# Antibody Fv substitutions against a DUF3892 domain-containing protein

The target, a DUF3892 domain-containing protein from Pseudomonadota: MADFGITAVRYNSSKTHIDYVQVRQDLPDAFGPPRTVSRAFVADLIRMGKASFQTWTMNTSTNKWNVGAHVHVIDGEYLTTDRNSTKRDNLGNLPQF

The starting Fv: VH: QVQLVQSGAEVKKPGASVKVSCKGSGYTFTDYYLHWVRQAPGQRLEWIGEILPQNGFTKYNQKFKGRVTLTVDISASTAYMELSSLRSEDTAVYYCARESGDNSNSFDIWGQGTLVTVSS VL: DVVMTQSPLSLPVTPGEPASISCRSSQSLLKKGRDPQVNWYLQKPGQSPQLLIYGVSNRASGVPDRFSGSGSGTDFTLKISRVEAEDVGVYYCMQVFNKQMTFGQGTKVEIK

Folding the sequences together gives this model.
Amino acid sequence: MADFGITAVRYNSSKTHIDYVQVRQDLPDAFGPPRTVSRAFVADLIRMGKASFQTWTMNTSTNKWNVGAHVHVIDGEYLTTDRNSTKRDNLGNLPQF
Amino acid sequence: QVQLVQSGAEVKKPGASVKVSCKGSGYTFTDYYLHWVRQAPGQRLEWIGEILPQNGFTKYNQKFKGRVTLTVDISASTAYMELSSLRSEDTAVYYCARESGDNSNSFDIWGQGTLVTVSS
Amino acid sequence: DVVMTQSPLSLPVTPGEPASISCRSSQSLLKKGRDPQVNWYLQKPGQSPQLLIYGVSNRASGVPDRFSGSGSGTDFTLKISRVEAEDVGVYYCMQVFNKQMTFGQGTKVEIK
């Protein structure tokens, strides 16, 4: 179980990298409020082993979050959930904000 | 093909330590969380802990009270579980398992298991 | 701690017939805004466990569509629409709730 869920992404203007992610804490009884956080800072926390992140996707049948895969770092500062993938900033089909 | 291959059976005395190895092949070892799970005779499967090889991040089941240490050797694509201060109730089959790429709370590939017997 | 209780513990089956395995948690696995996290594994004779279902109802890659999962709150079910001889083994449910992972006792499925 991760400390945070990533629910949305914001790309840079050229769509080459994720600049920001929207995150929520996975608290015992509820989810924390949405926070906008720099992709690079999330990568720093993961590399340091200080926090863990999963993708959260919406289950349209229940209108509730599904827990996806753990997020890990590729090429030092980019995020991915695609295991055995070389693609930078690949968090699946998360909504953009 | 993706597989996890574990070290062979161990017989230990109470108070000793055991170190079980788990070698991954057929996938990018550093990209997947590895979990350890055990099953004592006639008992439920029990989660021990997890490690991410790329950064050494670990989480442990509190039941083991600091008796377990998970480590990796990235160059050998091998994870290790060391359990210290062994007791007779630690007699079990120990599995390593790879976390699924589809869901971070599920295990899609399992090692063959390692029997650890603790007896006087 | 959350305790997962499977029923039945032994399930003799006739090939071609449906089968159903229940798993009940000692407390609700609902969390506001999130679906429950319950997985099902099969351990065939002489083999390691294999993932069948994750996240209550999602089939793992390569798992036949005769397997389905359902449930919410405290009650979860694995169904096999038409049992085949290769489906024998021990079935385990597993829950993940508030950073705890716990397994049921297992259900042994065998041909009668």

Antibody residues carry H: or L: for the heavy or light chain, and target residues have no prefix. Numbering is sequential along each chain. All structures and outcomes here are model predictions, not experimental results.

In the starting complex, the heavy chain covered Gly49, Gln54, the stretch from Val67 to His72, and the loop bearing Arg83 and Asn84. The light chain met the acidic loop from Asp26 to Phe31 and the strand around Trp65. Both reached the target's N-terminus.

## CDR-L1 and CDR-H3

The L:K32M mutant was assessed for target binding and predicted to bind less strongly than the starting design. L:Lys32 had only grazed Phe31, and the methionine could not be placed reliably. Losing a positive charge near Asp29 may have mattered, but the contacts did not establish a cause.

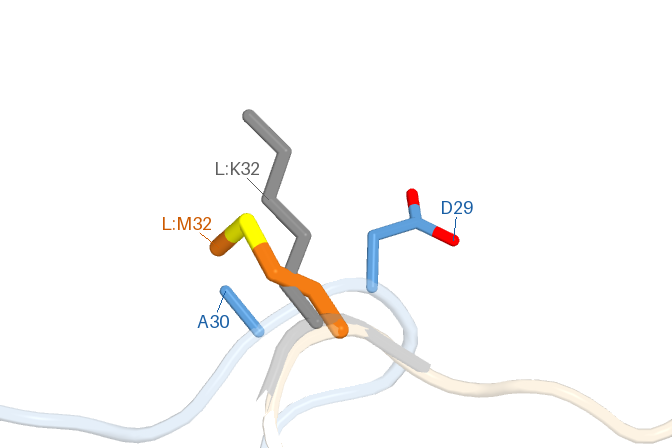
L:K32M near Asp29 and Ala30, with the old side chain gray, the new one orange and target residues blue. In every panel, a dashed line is a polar contact in that particular model; a bond that most other predictions lack is treated as absent in the text.

A quick pass on H:N103Y suggested that it helped predicted binding. H:Asn103 had hydrogen-bonded to the Val67 backbone, whereas the tyrosine rested against that valine. Elsewhere, H:Glu50 and H:Lys59 gained contacts with Met1 and L:Arg34 reached Trp56, while H:Ser104 and L:Lys31 lost some packing. Either covering the hydrophobic valine or these wider shifts could have helped. This mutant became the running best.

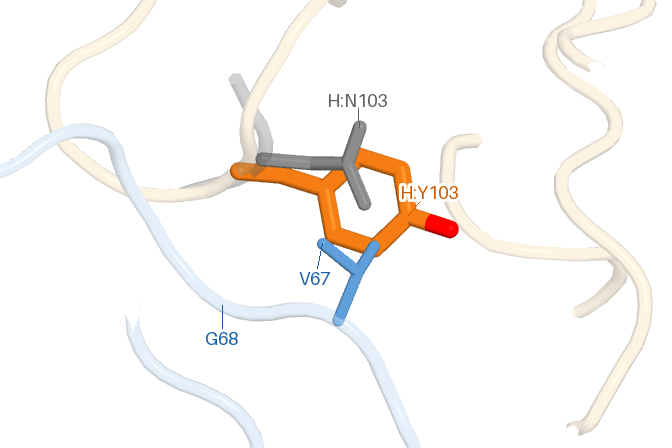
H:N103Y beside Val67 and Gly68.

The H:N105G+L:Q37I mutant was expected to bind less tightly than the running best. The isoleucine kept the glutamine's contact with Val67 and added Met1, but glycine gave up the hydrogen bond from H:Asn105 to the Met1 backbone. H:Trp47 and H:Glu50 also lost their hold on Met1. A disturbed N-terminal site may have outweighed new hydrogen bonds elsewhere, though neither substitution was tested alone.

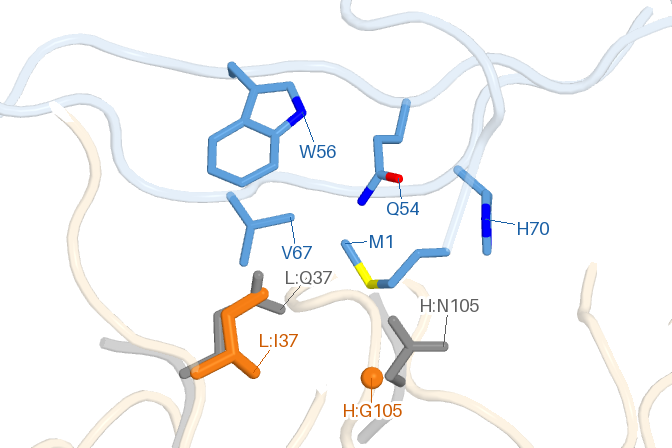
H:N105G+L:Q37I among Met1, Gln54, Trp56, Val67 and His70.

## CDR-H1, CDR-H2 and CDR-L3

In the model, H:D31S+H:F57L appeared to leave the Fv better at binding, and both substitutions were carried forward. H:Ser31 stayed against His72 and hydrogen-bonded to it, replacing the aspartate's bond to Ser85. H:Leu57 retained the phenylalanine's contact with Ser52 but not Gly49. Smaller side chains may have fitted these spots more comfortably, but the credit could not be divided.

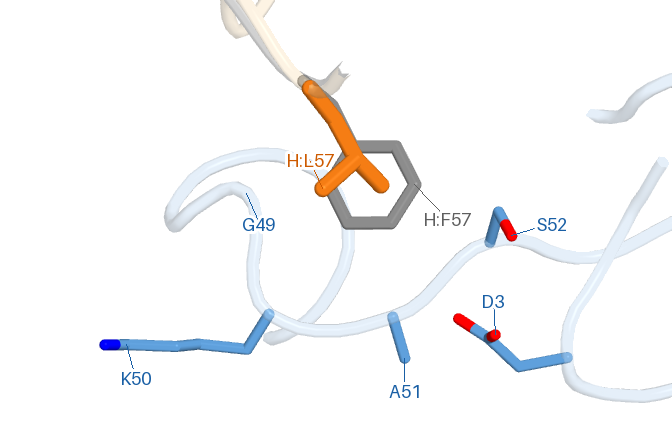
H:F57L with Asp3 and the segment from Gly49 to Ser52.

When H:Q54N+L:K99N was assessed, predicted binding was far weaker than for the running best. One methylene shorter than glutamine, H:Asn54 lost the hydrogen bond to the Val73 backbone and hardly reached that residue. L:Asn99 still lay against Met1, but lacked the lysine's positive charge near Asp3 and Asp26. Lost reach, lost charge or both could explain the large drop.

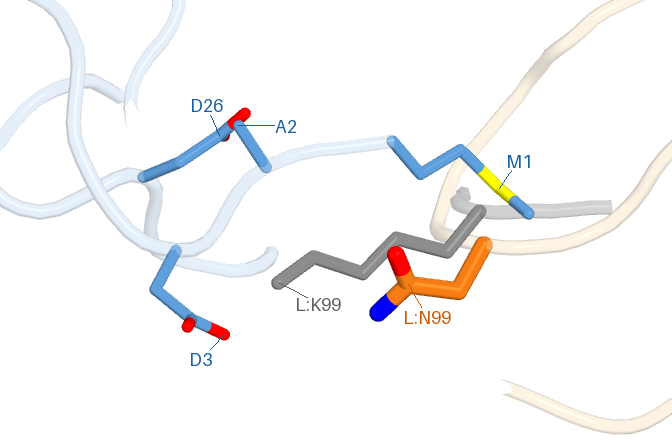
L:K99N with Met1, Ala2, Asp3 and Asp26.

At a glance, H:S31T+H:K59Y seemed neutral for predicted binding, and it was not kept. The threonine stayed against His72, exchanging the serine's hydrogen bond there for one to the Arg83 backbone. The tyrosine held neither of the contacts H:Lys59 had made with Met1 and Asp3. However, L:Lys99 picked up a salt bridge to Asp3, which may have compensated.

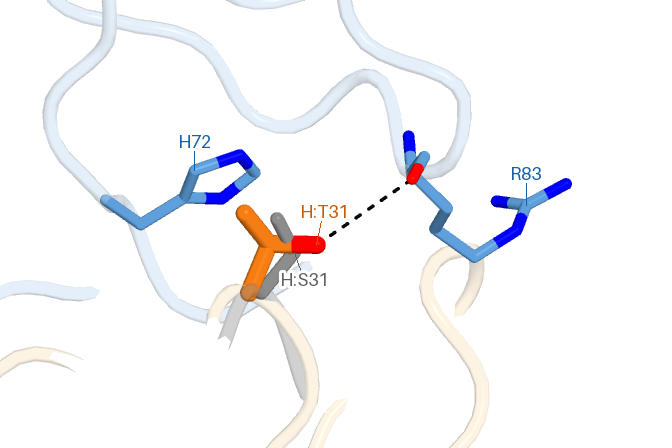
H:S31T with His72 and Arg83.

The H:L52D+L:N98R mutant was expected to bind more tightly than the running best, and it took over that role. L:Asn98 had only brushed Pro28, while the longer arginine lay against the proline and formed a salt bridge with Asp29. Neither leucine nor aspartate at H:52 held a steady target contact. A cation reaching the acidic loop was the more visible explanation, although the pair was never separated.

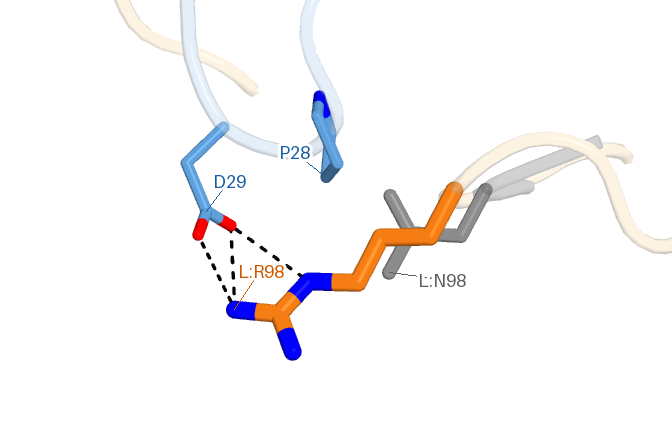
L:N98R beside Pro28 and Asp29.

## CDR-H3 near Gly68

As modelled, H:D102G+H:N105S left the Fv worse at binding. Both positions had only marginal contacts before and after, so direct interactions explained little. Elsewhere, H:Trp47 and H:Lys59 came away from Met1 and H:Tyr32 lost its bond to Asn84, although L:Lys31 gained contacts. Glycine might have loosened the loop or removed a useful charge near Arg83.

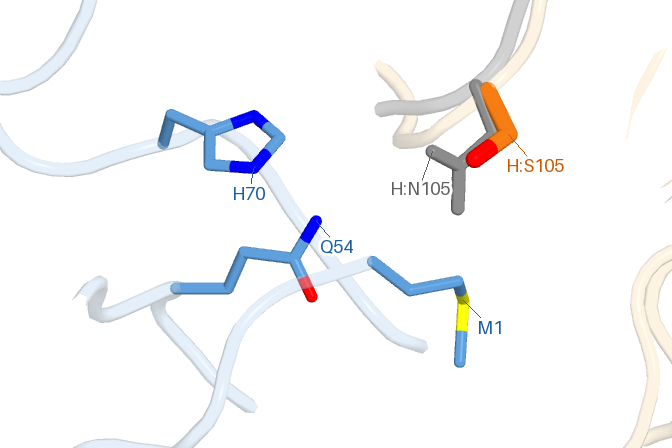
H:N105S with Met1, Gln54 and His70.

## The stretch from Lys64 to His72

Assessment of L:L30D predicted stronger binding than for the running best, and the substitution was kept. The leucine had found no lasting partner on the target. The aspartate settled against Lys64, forming a salt bridge through its side chain and a hydrogen bond through its backbone. Nearby, L:Lys32 gained packing with Asp29, and L:Asp35 with Asn59 and Thr62. Pairing the charges probably helped seat the whole loop.

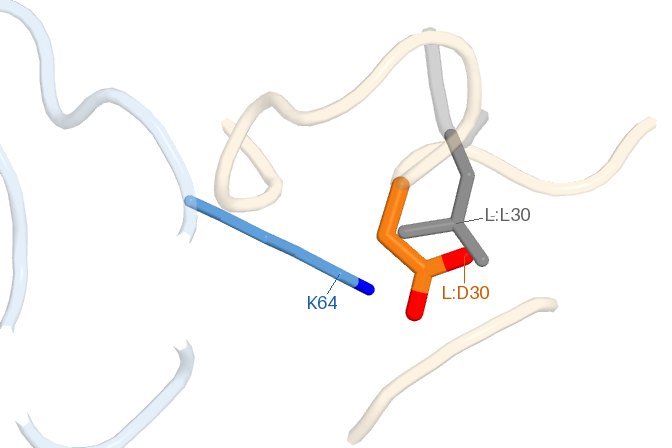
L:L30D beside Lys64.

A quick look at H:Y33T+L:G33M suggested that it hurt predicted binding. H:Tyr33 had leaned on both His70 and His72, whereas the small threonine scarcely reached His70. The methionine preserved the glycine's backbone hydrogen bond with Trp65 and added contacts with Ala30 and Phe31. Meanwhile, L:Asp30 lost both polar links to Lys64, and H:Glu99 its bond to His70. Either substitution could have been responsible.

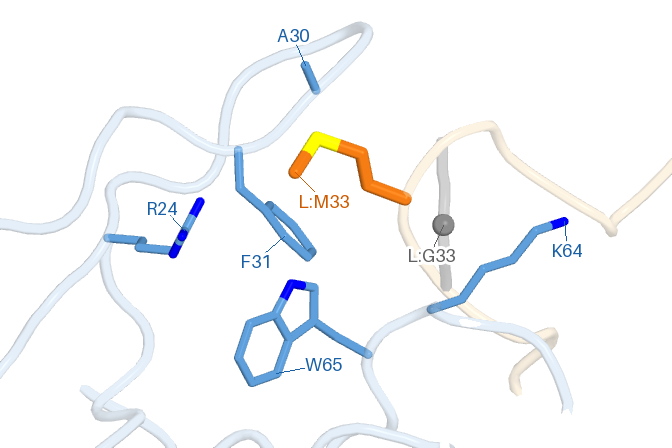
L:G33M among Arg24, Ala30, Phe31, Lys64 and Trp65.

The H:Y33L mutant was expected to bind about as well as the running best, so the tyrosine stayed. Leucine maintained contact with His70 but not His72, and H:Asp52 replaced H:Glu99 as a hydrogen-bond partner of His70. An aromatic ring thus seemed dispensable when a sizeable hydrophobic side chain remained.

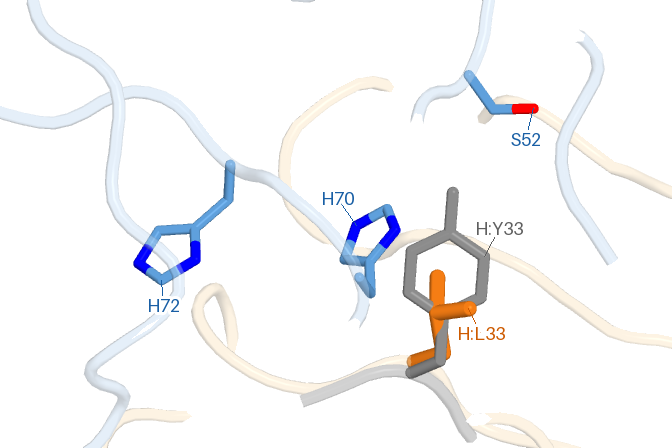
H:Y33L with Ser52, His70 and His72.

In the model, H:Y103T appeared to leave binding no better or worse, and it was not adopted. Threonine traded the tyrosine's packing against Val67 for a hydrogen bond to its backbone, and H:Ser104 gained a bond to His70. The original asparagine had also bonded to that backbone, so ring packing alone could not account for the preferences here.

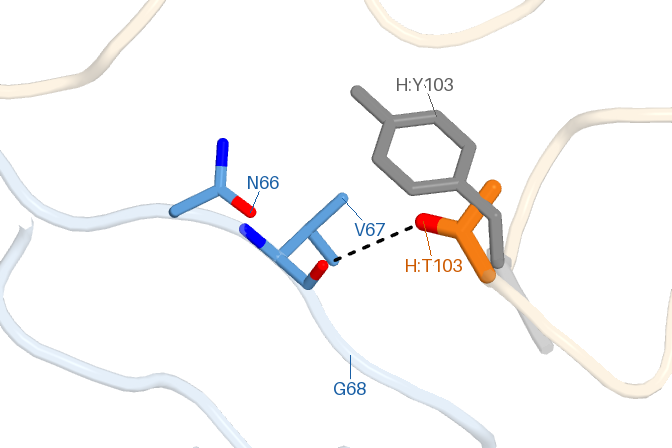
H:Y103T beside Asn66, Val67 and Gly68.

Assessed on its own, L:G33L was predicted to bind less strongly than the running best. Like methionine, leucine kept the Trp65 backbone bond and added contacts with Ala30 and Phe31. Once again, L:Asp30 lost its salt bridge and hydrogen bond to Lys64. The repeated pattern suggested that bulk here displaced CDR-L1, costing more than the added packing returned.

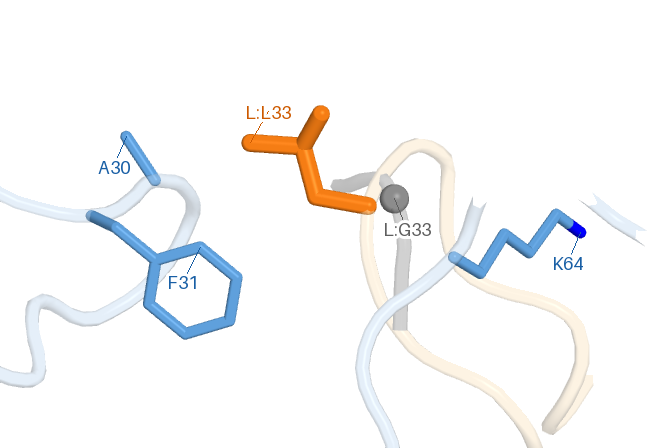
L:G33L with Ala30, Phe31 and Lys64.

## The Met1 site and the Asn84 loop

On a quick pass, H:T30Y+L:M101F seemed to hurt predicted binding. H:Thr30 had only skimmed His72, and the tyrosine found a contact with Ser85. L:Met101 had nestled against Met1, but phenylalanine made little contact there, and H:Lys59 lost its Met1 packing too. A rigid ring may have suited that site less than flexible methionine, though the tyrosine could not be ruled out.

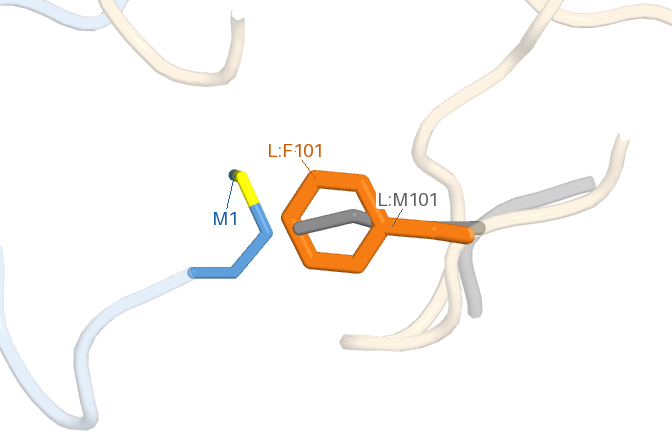
L:M101F beside Met1.

The H:T28S mutant was expected to bind about as tightly as the running best, which stayed unchanged. The backbone of H:Thr28 had hydrogen-bonded to Asn84, while serine made no persistent contact. That bond apparently contributed little.

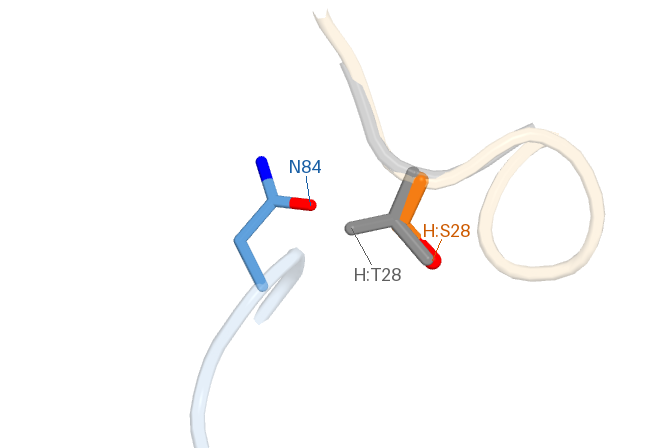
H:T28S near Asn84.

## The interface as a whole

The overall best design combined H:D31S+H:L52D+H:F57L+H:N103Y with L:L30D+L:N98R. Its predicted binding was far better than that of the starting Fv, and its interface was modelled with confidence.

Its sequences: VH: QVQLVQSGAEVKKPGASVKVSCKGSGYTFTSYYLHWVRQAPGQRLEWIGEIDPQNGLTKYNQKFKGRVTLTVDISASTAYMELSSLRSEDTAVYYCARESGDYSNSFDIWGQGTLVTVSS VL: DVVMTQSPLSLPVTPGEPASISCRSSQSLDKKGRDPQVNWYLQKPGQSPQLLIYGVSNRASGVPDRFSGSGSGTDFTLKISRVEAEDVGVYYCMQVFRKQMTFGQGTKVEIK

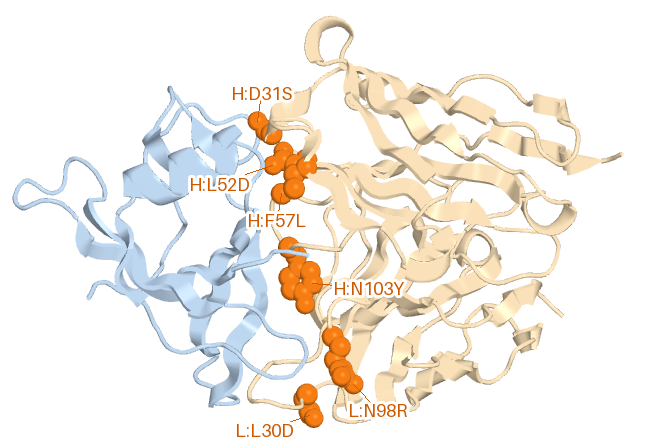
The whole final complex, with the target pale blue, the Fv pale orange and side chains that differ from the start as orange spheres.

The predictions favored a light chain matched to the target's charges: aspartate at L:30 for Lys64, and basic residues at L:32, L:34, L:98 and L:99 around Asp26 and Asp29. Of these, only L:30 and L:32 were tested alone. Backbone hydrogen bonds from L:Gly33 and L:Asp35 to Trp65, and from H:Ser104 to Gly68, anchored the target's strand, while H:Trp47, H:Lys59, L:Val96 and L:Met101 surrounded Met1.

On the heavy chain, they favored tyrosine or threonine at H:103 beside Val67, and tyrosine or leucine at H:33 against His70. Paired substitutions gave less direct support to a small hydroxyl residue at H:31, leucine at H:57, and glutamine at H:54 to reach Val73.

The predictions argued against bulk at L:33, even when it added contacts, and against methionine at L:32. With the same caveat about pairs, they also disfavored glycine at H:102 or H:105, phenylalanine at L:101 and, most strongly, shortening H:Gln54 while removing the charge of L:Lys99.